The chemical problem posed by this site, on the rhodanese-like domain-containing protein from Saprospirales, was one of mixed character. A greasy strip of leucines ran along helical surface, but arginines bordered it, and the adjoining loop offered mostly backbone and small side chains. A binder therefore had to bury nonpolar surface without stranding the charges around it. The binder was a nanobody, numbered sequentially along the chain shown. Structures and binding outcomes alike were computed by a structure prediction model; none was measured.

Target sequence: MANKAEQCPVSRWQLLKGLLNNLSPEAFRQVIATQPGITVIDVRTAEEFAANHIDGAINIDYLALDFLDCIEKLDPQRTYLVYCRSGRRSVRAATLMRNGGFKAVYHLDGGYANWDGEIPLSS

Starting nanobody sequence: QVQLVESGGGLVQAGGSLRLSCAASGYTFDNSVVGWFRQAPGKEREGVAAMVIPFDLALYADSVKGRFTISRDKGKNTVYLQMDSLKPEDTATYYCAAGGWDDSDDDFEHWGQGTQVTVSS

Co-folded model of the target and the binder:
């Protein structure tokens, strides 16, 4: 009987996610509430951001050609909270930031899709 | 046909070193994520390191940080895992896996058959 590595499928983003700092939605909210002025980055598209987003977040679209240029303008010594819709884009964005010398980057586990408690209508 | 072949495993005393290789044929490590996983008998498979090839970015699990180093040789189409300061807890079958970096989130498409690492106390 062979013990095959592929018996349980493993997604590439799950590997990257497992190597990052993850926060539950509850923990994400606690950090925002207790550290006023913390930078929250929404890496979804501008259209997604305009429709709704976490109040106070800035939009840096992971899929845009200038994503890395925008990230380079940020202070890598500060703490960042990063999210997207489901977690896939934000895991990749956080991976790039962490290896780019960013000191503290935290990912929203489950993304905006699992952001409950308040369902904001962003205008 | 895509094939990933791990090599470099073996028996080593605690504190020793091994260098694992993952050589690809029929697949070029370019716009890829390459992962190293390990699985000990009776335990679940765990990811230990990843390389995001377009950017040469490396990530490590906390349990191996400072001891393991992932690297690659572009000319040989090979990814390496240098394992230093080995502990009995590192005993496992080690697997490499590869798939595309892009935002489409599919399971790793390509897996090696594994190489055994045994660290004696």
């Amino acid at each position: 009987m062979a013990n095959k590595a592929e018996q349980c499928p493993v997604s590439r983003w799950q590997l990257l996610k497992g190597l990052l700092n993850n926060l539950s939605p509850e923990a994400f909210r606690q950090v925002i509430a207790t550290q006023p002025g913390i930078t929250v980055i929404d890496v979804r598209t501008a259209e997604e951001f305009a429709a709704n987003h976490i109040d106070g977040a800035i939009n840096i679209d992971y899929l845009a050609l200038d994503f890395l240029d925008c990230i380079e303008k940020l202070d890598p010594q500060r703490t960042y909270l990063v999210y997207c819709r489901s977690g896939r884009r934000s895991v990749r964005a956080a991976t790039l930031m962490r290896n780019g010398g960013f000191k503290a980057v935290y990912h929203l586990d489950g993304g905006y899709a699992n952001w409950d408690g308040e369902i904001p209508l962003s205008s | 046909q895509v094939q990933l072949v791990e090599s470099g495993g073996g028996l080593v005393q605690a504190g020793g070193s091994l260098r694992l290789s993952c050589a690809a044929s029929g697949y070029t490590f370019d716009n890829s994520v390459v992962g190293w996983f390990r699985q000990a008998p009776g335990k679940e498979r765990e990811g230990v390191a990843a390389m995001v090839i377009p950017f040469d970015l490396a990530l490590y699990a906390d349990s191996v940080k400072g001891r393991f180093t992932i690297s690659r040789d572009k000319g040989k189409n090979t990814v390496y895992l240098q394992m230093d300061s080995l502990k009995p807890e590192d005993t496992a079958t080690y697997y490499c896996a590869a798939g595309g970096w892009d935002d489409s989130d599919d399971d790793f498409e390509h897996w090696g058959q594994g190489t055994q690492v045994t660290v004696s106390s």

On the target, L15, L16, L19 and L96 supplied the nonpolar helical surface, R12, R92 and R98 the positive charge, and P9, V10 and S11 the neighboring loop. In the starting model, the binder's V33 (CDR1), A50, F55, L57 and L59 (CDR2) and W101 and F108 (CDR3) lay against this surface, while several CDR3 residues hydrogen-bonded with R12. This nanobody was the first baseline, and each design below was compared with the baseline of its moment.

The first design carried L57I in CDR2, where L57 had rested against the target's N99. L57I was predicted to stabilize the complex with the target, and it became the baseline. I57 reached T95 and L96 as well as N99, and the binder's D106 gained a salt bridge with R92. Since leucine and isoleucine are equally nonpolar, the difference probably lay in side-chain shape.

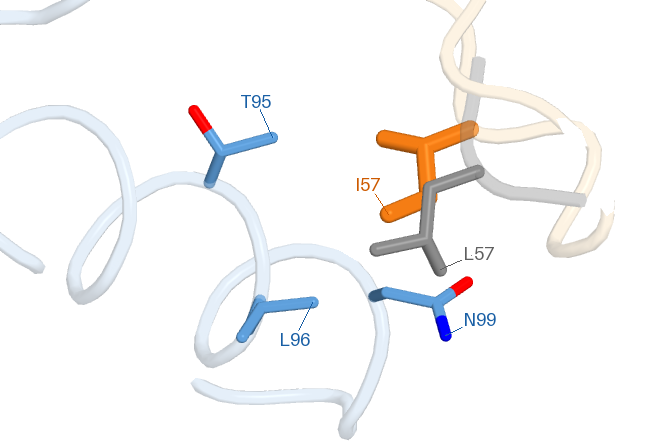
Close-up of L57I, with the old side chain in gray, the new one in orange and target residues T95, L96 and N99 in blue. In every panel, a dashed line is a polar contact in that particular model; the description keeps to bonds found in a majority of the models.

The next design combined G35S and F108Y. G35, in CDR1, only grazed the target's L15, whereas F108, in CDR3, packed against V10, S11, R12 and L15 and paired with V10 through the backbone. Looking at G35S/F108Y, the predicted binding verdict was strongly unfavorable, and the baseline stood. The model no longer placed the binder confidently, so no new contacts could be read. The tyrosine hydroxyl may have suited this largely nonpolar pocket poorly, but the effects of the two substitutions could not be separated.

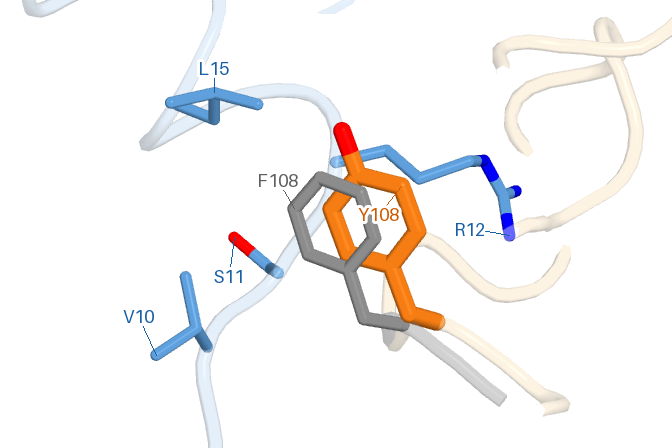
Close-up of F108Y beside target residues V10, S11, R12 and L15.

L59V and D107K were then introduced together. L59, in CDR2, had packed on the target's L19 and L20; D107, in CDR3, had touched P9 and hydrogen-bonded to R12 through its backbone. When introduced into this binder, L59V/D107K was predicted to impair binding to the target severely, and the baseline was kept. No reliable arrangement emerged. Valine offers less nonpolar surface than leucine, and lysine brings positive charge towards R12; either could have contributed.

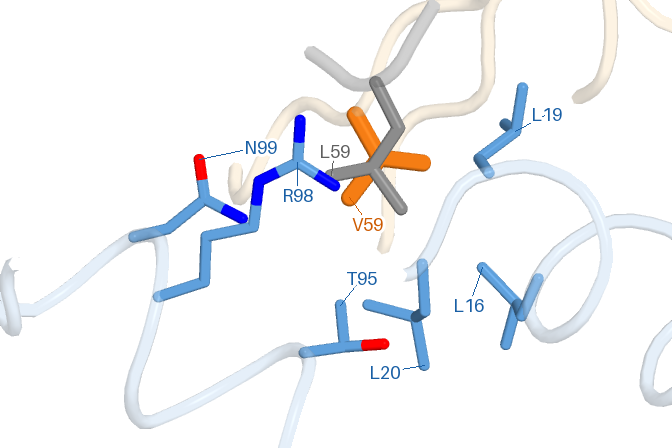
Close-up of L59V near target residues L16, L19, L20, T95, R98 and N99.

A single substitution, S104I, followed in CDR3, at a position with no steady contact to the target. S104I was predicted to leave the complex with the target essentially unchanged, so it was not carried forward. I104 came only marginally near R88. The side chain of D106 gained a hydrogen bond to the backbone of R12, while V33 lost its packing on L16; these shifts may have offset each other.

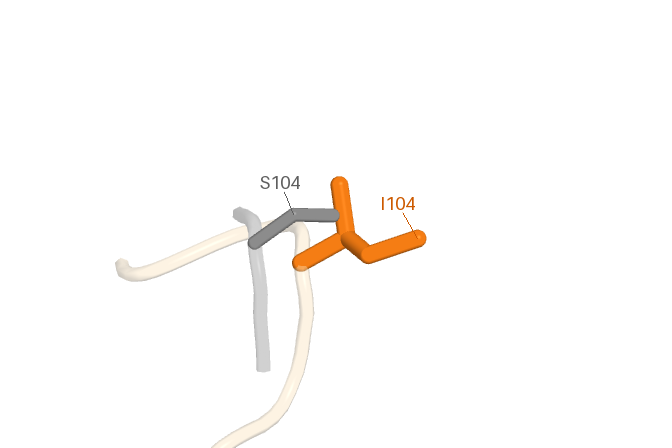
Close-up of S104I, where no target residue is close enough to be drawn.

The following design paired S104I with V33I. V33, in CDR1, had packed on the target's R12 and L16, and S104 still had no steady partner. Looking at V33I/S104I, the predicted binding verdict was favorable, and both substitutions entered the baseline. I33 kept the same two neighbors, I104 hydrogen-bonded to R12 through its backbone, and D106 packed on R12. Because S104I alone had been neutral against the same baseline, the gain probably depended on the larger nonpolar side chain at 33, alone or in combination.

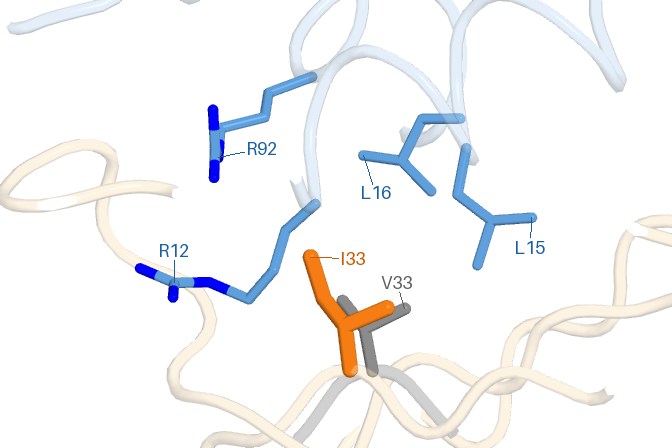
Close-up of V33I beside target residues R12, L15, L16 and R92.

D106Y was tested next, in CDR3. D106 had formed salt bridges with the target's R12 and R92, exchanged backbone hydrogen bonds with R12, and used its side chain to hydrogen-bond to the backbone of R12 and W13. When introduced into this binder, D106Y was predicted to impair binding to the target, and the baseline was retained. Y106 kept the backbone bonds with R12 but lost both salt bridges. The loss of negative charge between two arginines was the likely reason.

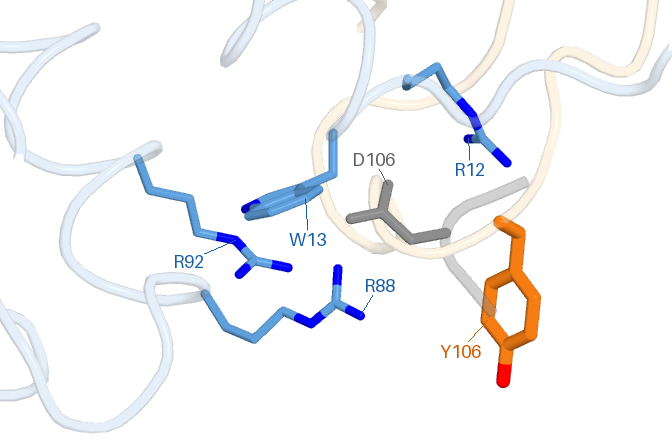
Close-up of D106Y with target residues R12, W13, R88 and R92.

A50E altered a CDR2 residue whose small side chain had packed on the target's L15. A50E was predicted to destabilize the complex with the target strongly, and it was not adopted. The binder was no longer placed with confidence. A larger, charged side chain facing leucine probably carried a cost in buried charge.

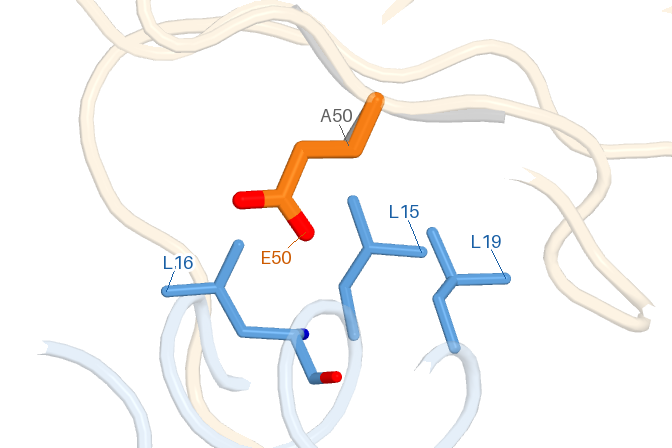
Close-up of A50E, laid onto the earlier design's pose, near target residues L15, L16 and L19.

I33R and G100V were combined in the next design. I33 had packed on the target's R12 and L16, and G100, in CDR3, had hydrogen-bonded to R12 through its backbone. Looking at I33R/G100V, the predicted binding verdict was strongly unfavorable, and the baseline stayed. Again, no dependable pose resulted. Arginine at 33 would have set positive charge near R12, while valine added bulk at 100; the two effects remained entangled.

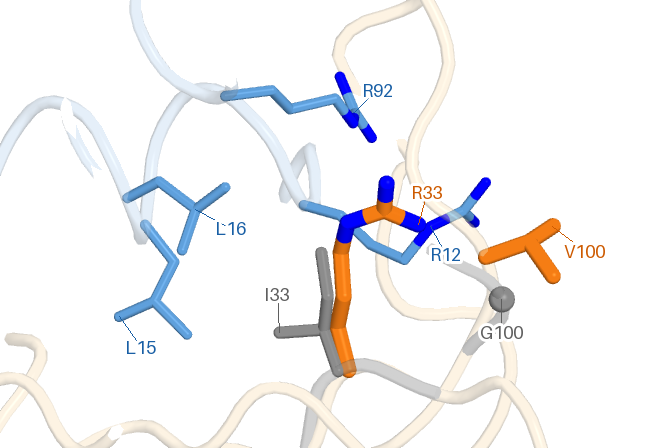
Close-up of I33R and G100V, laid onto the earlier design's pose, with target residues R12, L15, L16 and R92.

The next pair, D102R and D106S, also lay in CDR3. D102 had hydrogen-bonded to the target's R12 and R92 through its backbone, and D106 held the bonds and salt bridges described above. When introduced into this binder, D102R/D106S was predicted to impair binding to the target severely, and neither change was kept. R102 only skirted R92, and S106 retained just its mutual backbone pairing with R12. Replacing two acids, one with a positive residue, probably weakened the match to the arginines, although the shares were inseparable.

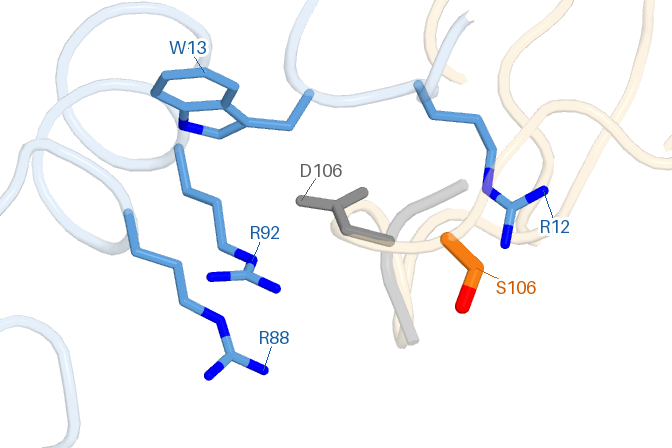
Close-up of D106S with target residues R12, W13, R88 and R92.

D105I replaced a CDR3 aspartate that had hydrogen-bonded to the target's R12 through its backbone. D105I was predicted to destabilize the complex with the target, and the baseline was unchanged. I105 kept that hydrogen bond, and L59 even gained packing on R98, so the contacts did not explain the loss. Removal of negative charge near an arginine was one possible cause.

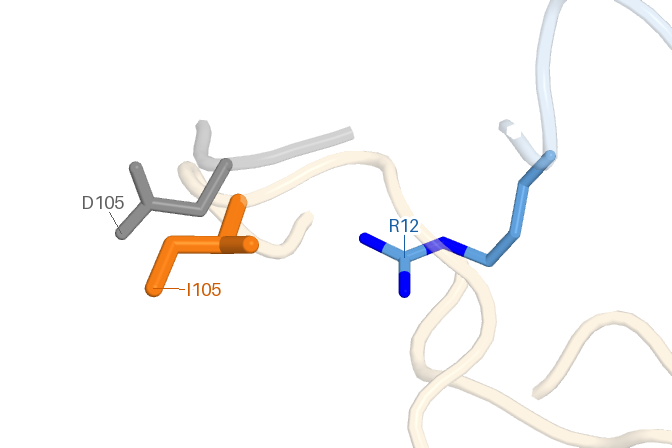
Close-up of D105I beside target residue R12.

I57L restored leucine at the CDR2 position where I57 now packed on the target's T95 and N99. Looking at I57L, the predicted binding verdict was unfavorable, and isoleucine was retained. L57 touched T95, R98 and N99, but W101 lost its packing on L96 and its backbone hydrogen bond to R92. Both side chains are nonpolar, so shape again seemed the likelier cause, in agreement with the earlier L57I result.

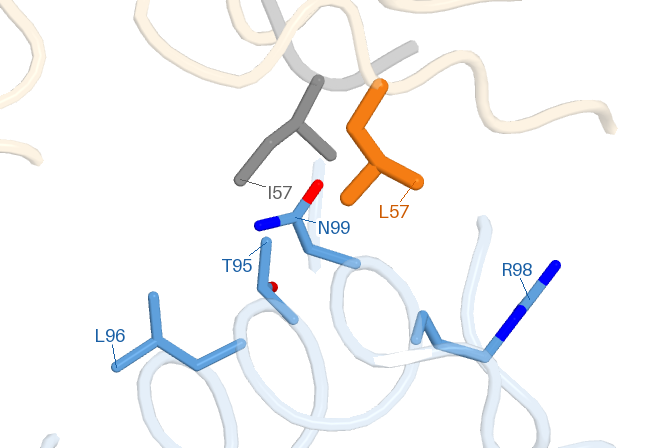
Close-up of I57L near target residues T95, L96, R98 and N99.

I33L exchanged one nonpolar side chain for another in CDR1, where I33 packed on the target's R12 and L16. When introduced into this binder, I33L was predicted to have essentially no effect on binding to the target, and it was not carried forward. L33 met the same two residues, consistent with its equal size and similar polarity.

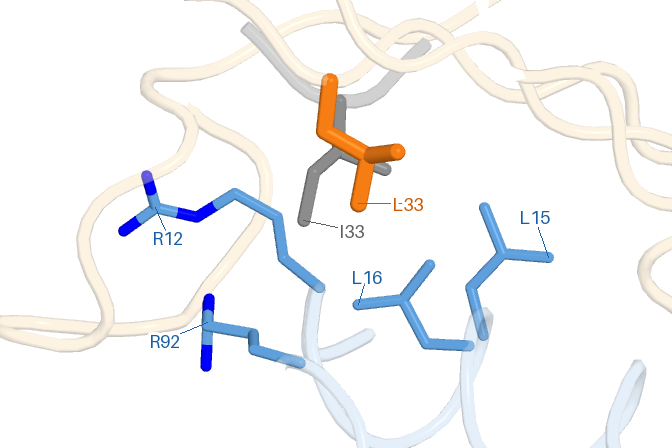
Close-up of I33L beside target residues R12, L15, L16 and R92.

I57V and L59V shortened two CDR2 side chains at once. I57 had packed on the target's T95 and N99, and L59 on L19, L20 and T95. I57V/L59V was predicted to destabilize the complex with the target strongly, so the baseline remained. V57 kept its neighbors, but V59 retained only L19. The reduced nonpolar surface at 59 was a plausible contributor, though the pair did not isolate it.

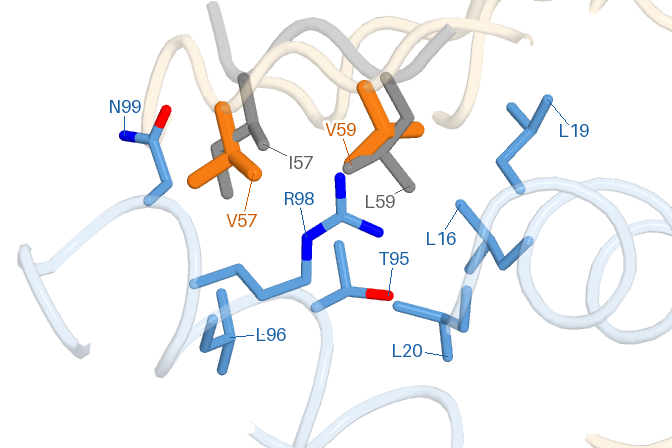
Close-up of L59V and I57V with target residues L16, L19, L20, T95, L96, R98 and N99.

D107L changed a CDR3 residue that had hydrogen-bonded to the target's R12 through its backbone. Looking at D107L, the predicted binding verdict was unfavorable, and the aspartate was kept. L107 packed on P9 and S11 and preserved the hydrogen bond, while D103 gained a salt bridge with R12. The added packing evidently did not compensate; lost negative charge near R12 may have mattered.

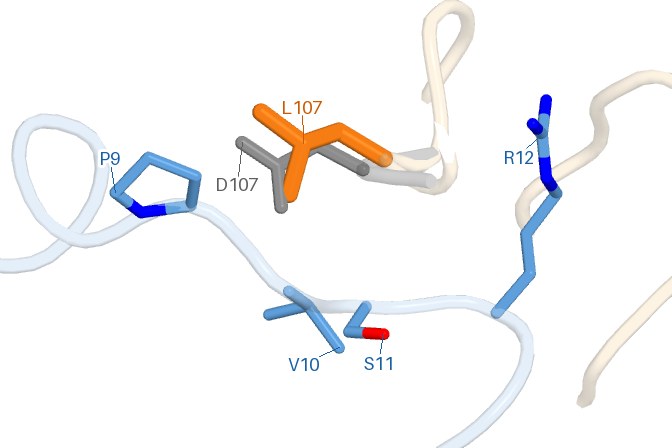
Close-up of D107L beside target residues P9, V10, S11 and R12.

I53T was made in CDR2, at a position without steady contact to the target. When introduced into this binder, I53T was predicted to improve binding to the target, and it joined the baseline. T53 still made no steady contact itself. Elsewhere, D103 formed a salt bridge with R12 and D106 a backbone hydrogen bond to it, while W101 lost packing on T95. Any benefit was therefore indirect, and the contacts did not show how it arose.

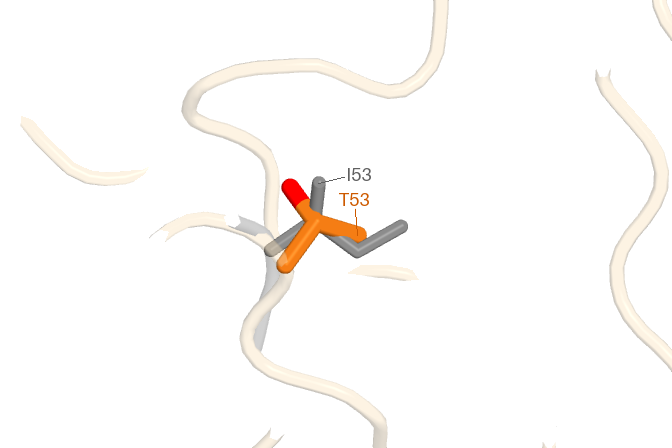
Close-up of I53T, where no target residue is close enough to be drawn.

D103W and D105Y placed two aromatic residues in CDR3. D103 had formed the salt bridge with the target's R12, and D105 had lain only at the edge of that residue. D103W/D105Y was predicted to destabilize the complex with the target strongly, and the baseline was kept. The model gave no trustworthy placement. Loss of two negative charges beside R12 probably contributed, but neither substitution could be judged alone.

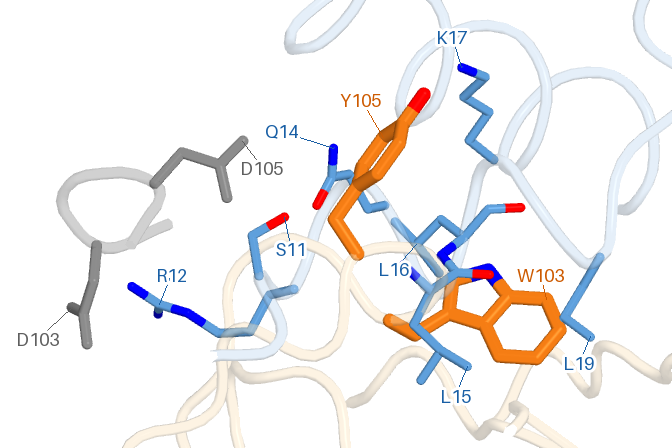
Close-up of D105Y and D103W, laid onto the earlier design's pose, with target residues S11, R12, Q14, L15, L16, K17 and L19.

G100A and D106T were likewise joined in CDR3. G100 had hydrogen-bonded to the target's R12 through its backbone, and D106 had exchanged backbone hydrogen bonds with the same residue. Looking at G100A/D106T, the predicted binding verdict was strongly unfavorable, and both were rejected. The backbone bonds survived, and the T106 side chain added a hydrogen bond to R12, but the salt bridge from D103 disappeared. Threonine is uncharged, which may have weakened the match to R12; the part played by G100A was unresolved.

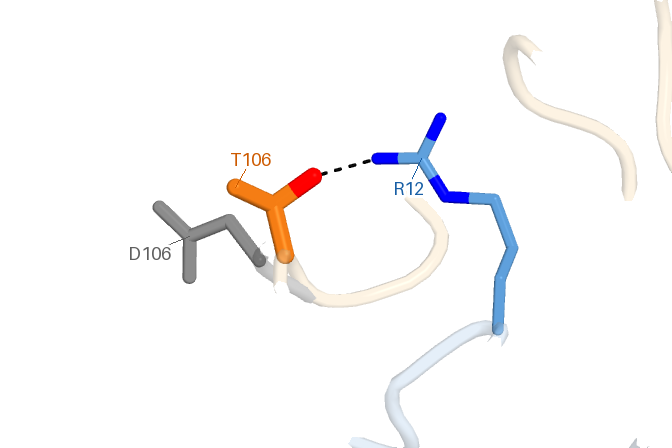
Close-up of D106T beside target residue R12.

The overall best was thus the baseline carrying V33I, I53T, L57I and S104I. Its binding was predicted to be far better than that of the starting nanobody, with moderate confidence in the modelled interface.

Sequence of the best design: QVQLVESGGGLVQAGGSLRLSCAASGYTFDNSIVGWFRQAPGKEREGVAAMVTPFDIALYADSVKGRFTISRDKGKNTVYLQMDSLKPEDTATYYCAAGGWDDIDDDFEHWGQGTQVTVSS

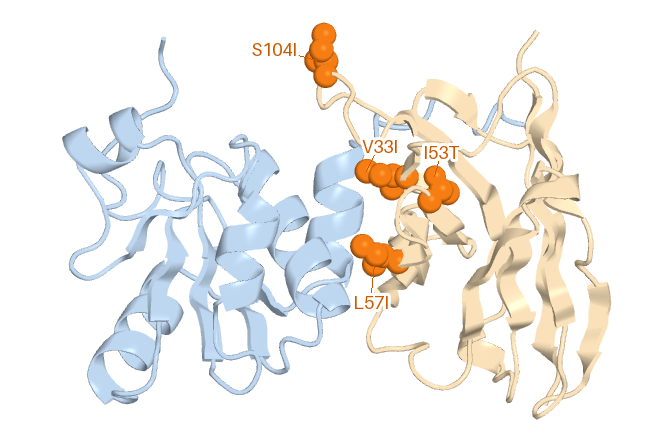
The whole complex, with the target in pale blue, the binder in pale orange and the side chains that differ from the start as orange spheres.

Taken together, the predictions favored a binder with a nonpolar CDR1 and CDR2 face and an acidic CDR3. Position 33 called for a medium-sized nonpolar side chain against R12 and L16: isoleucine and leucine were interchangeable, and arginine failed only in company. Position 57 favored isoleucine over leucine in both direct comparisons. Leucine at 59 was the safer choice against L19, since valine failed in two pairs, though never alone. At 50, small and uncharged alanine suited L15, whereas glutamate did not.

In CDR3, D106 was the clearest requirement: tyrosine was worse alone, and serine and threonine failed in pairs, even where backbone hydrogen bonds to R12 survived. Single substitutions also favored aspartate at 105 and 107, and the paired results made 102 and 103 worth keeping acidic. F108 and G100 were best left alone, with less certainty, because their variants always came with another change. Position 104 tolerated isoleucine, and threonine at 53 helped without touching the target. Above all, the predictions advised against placing positive charge near R12 and R92, burying charge against the leucines, or trading CDR3 acids for extra packing.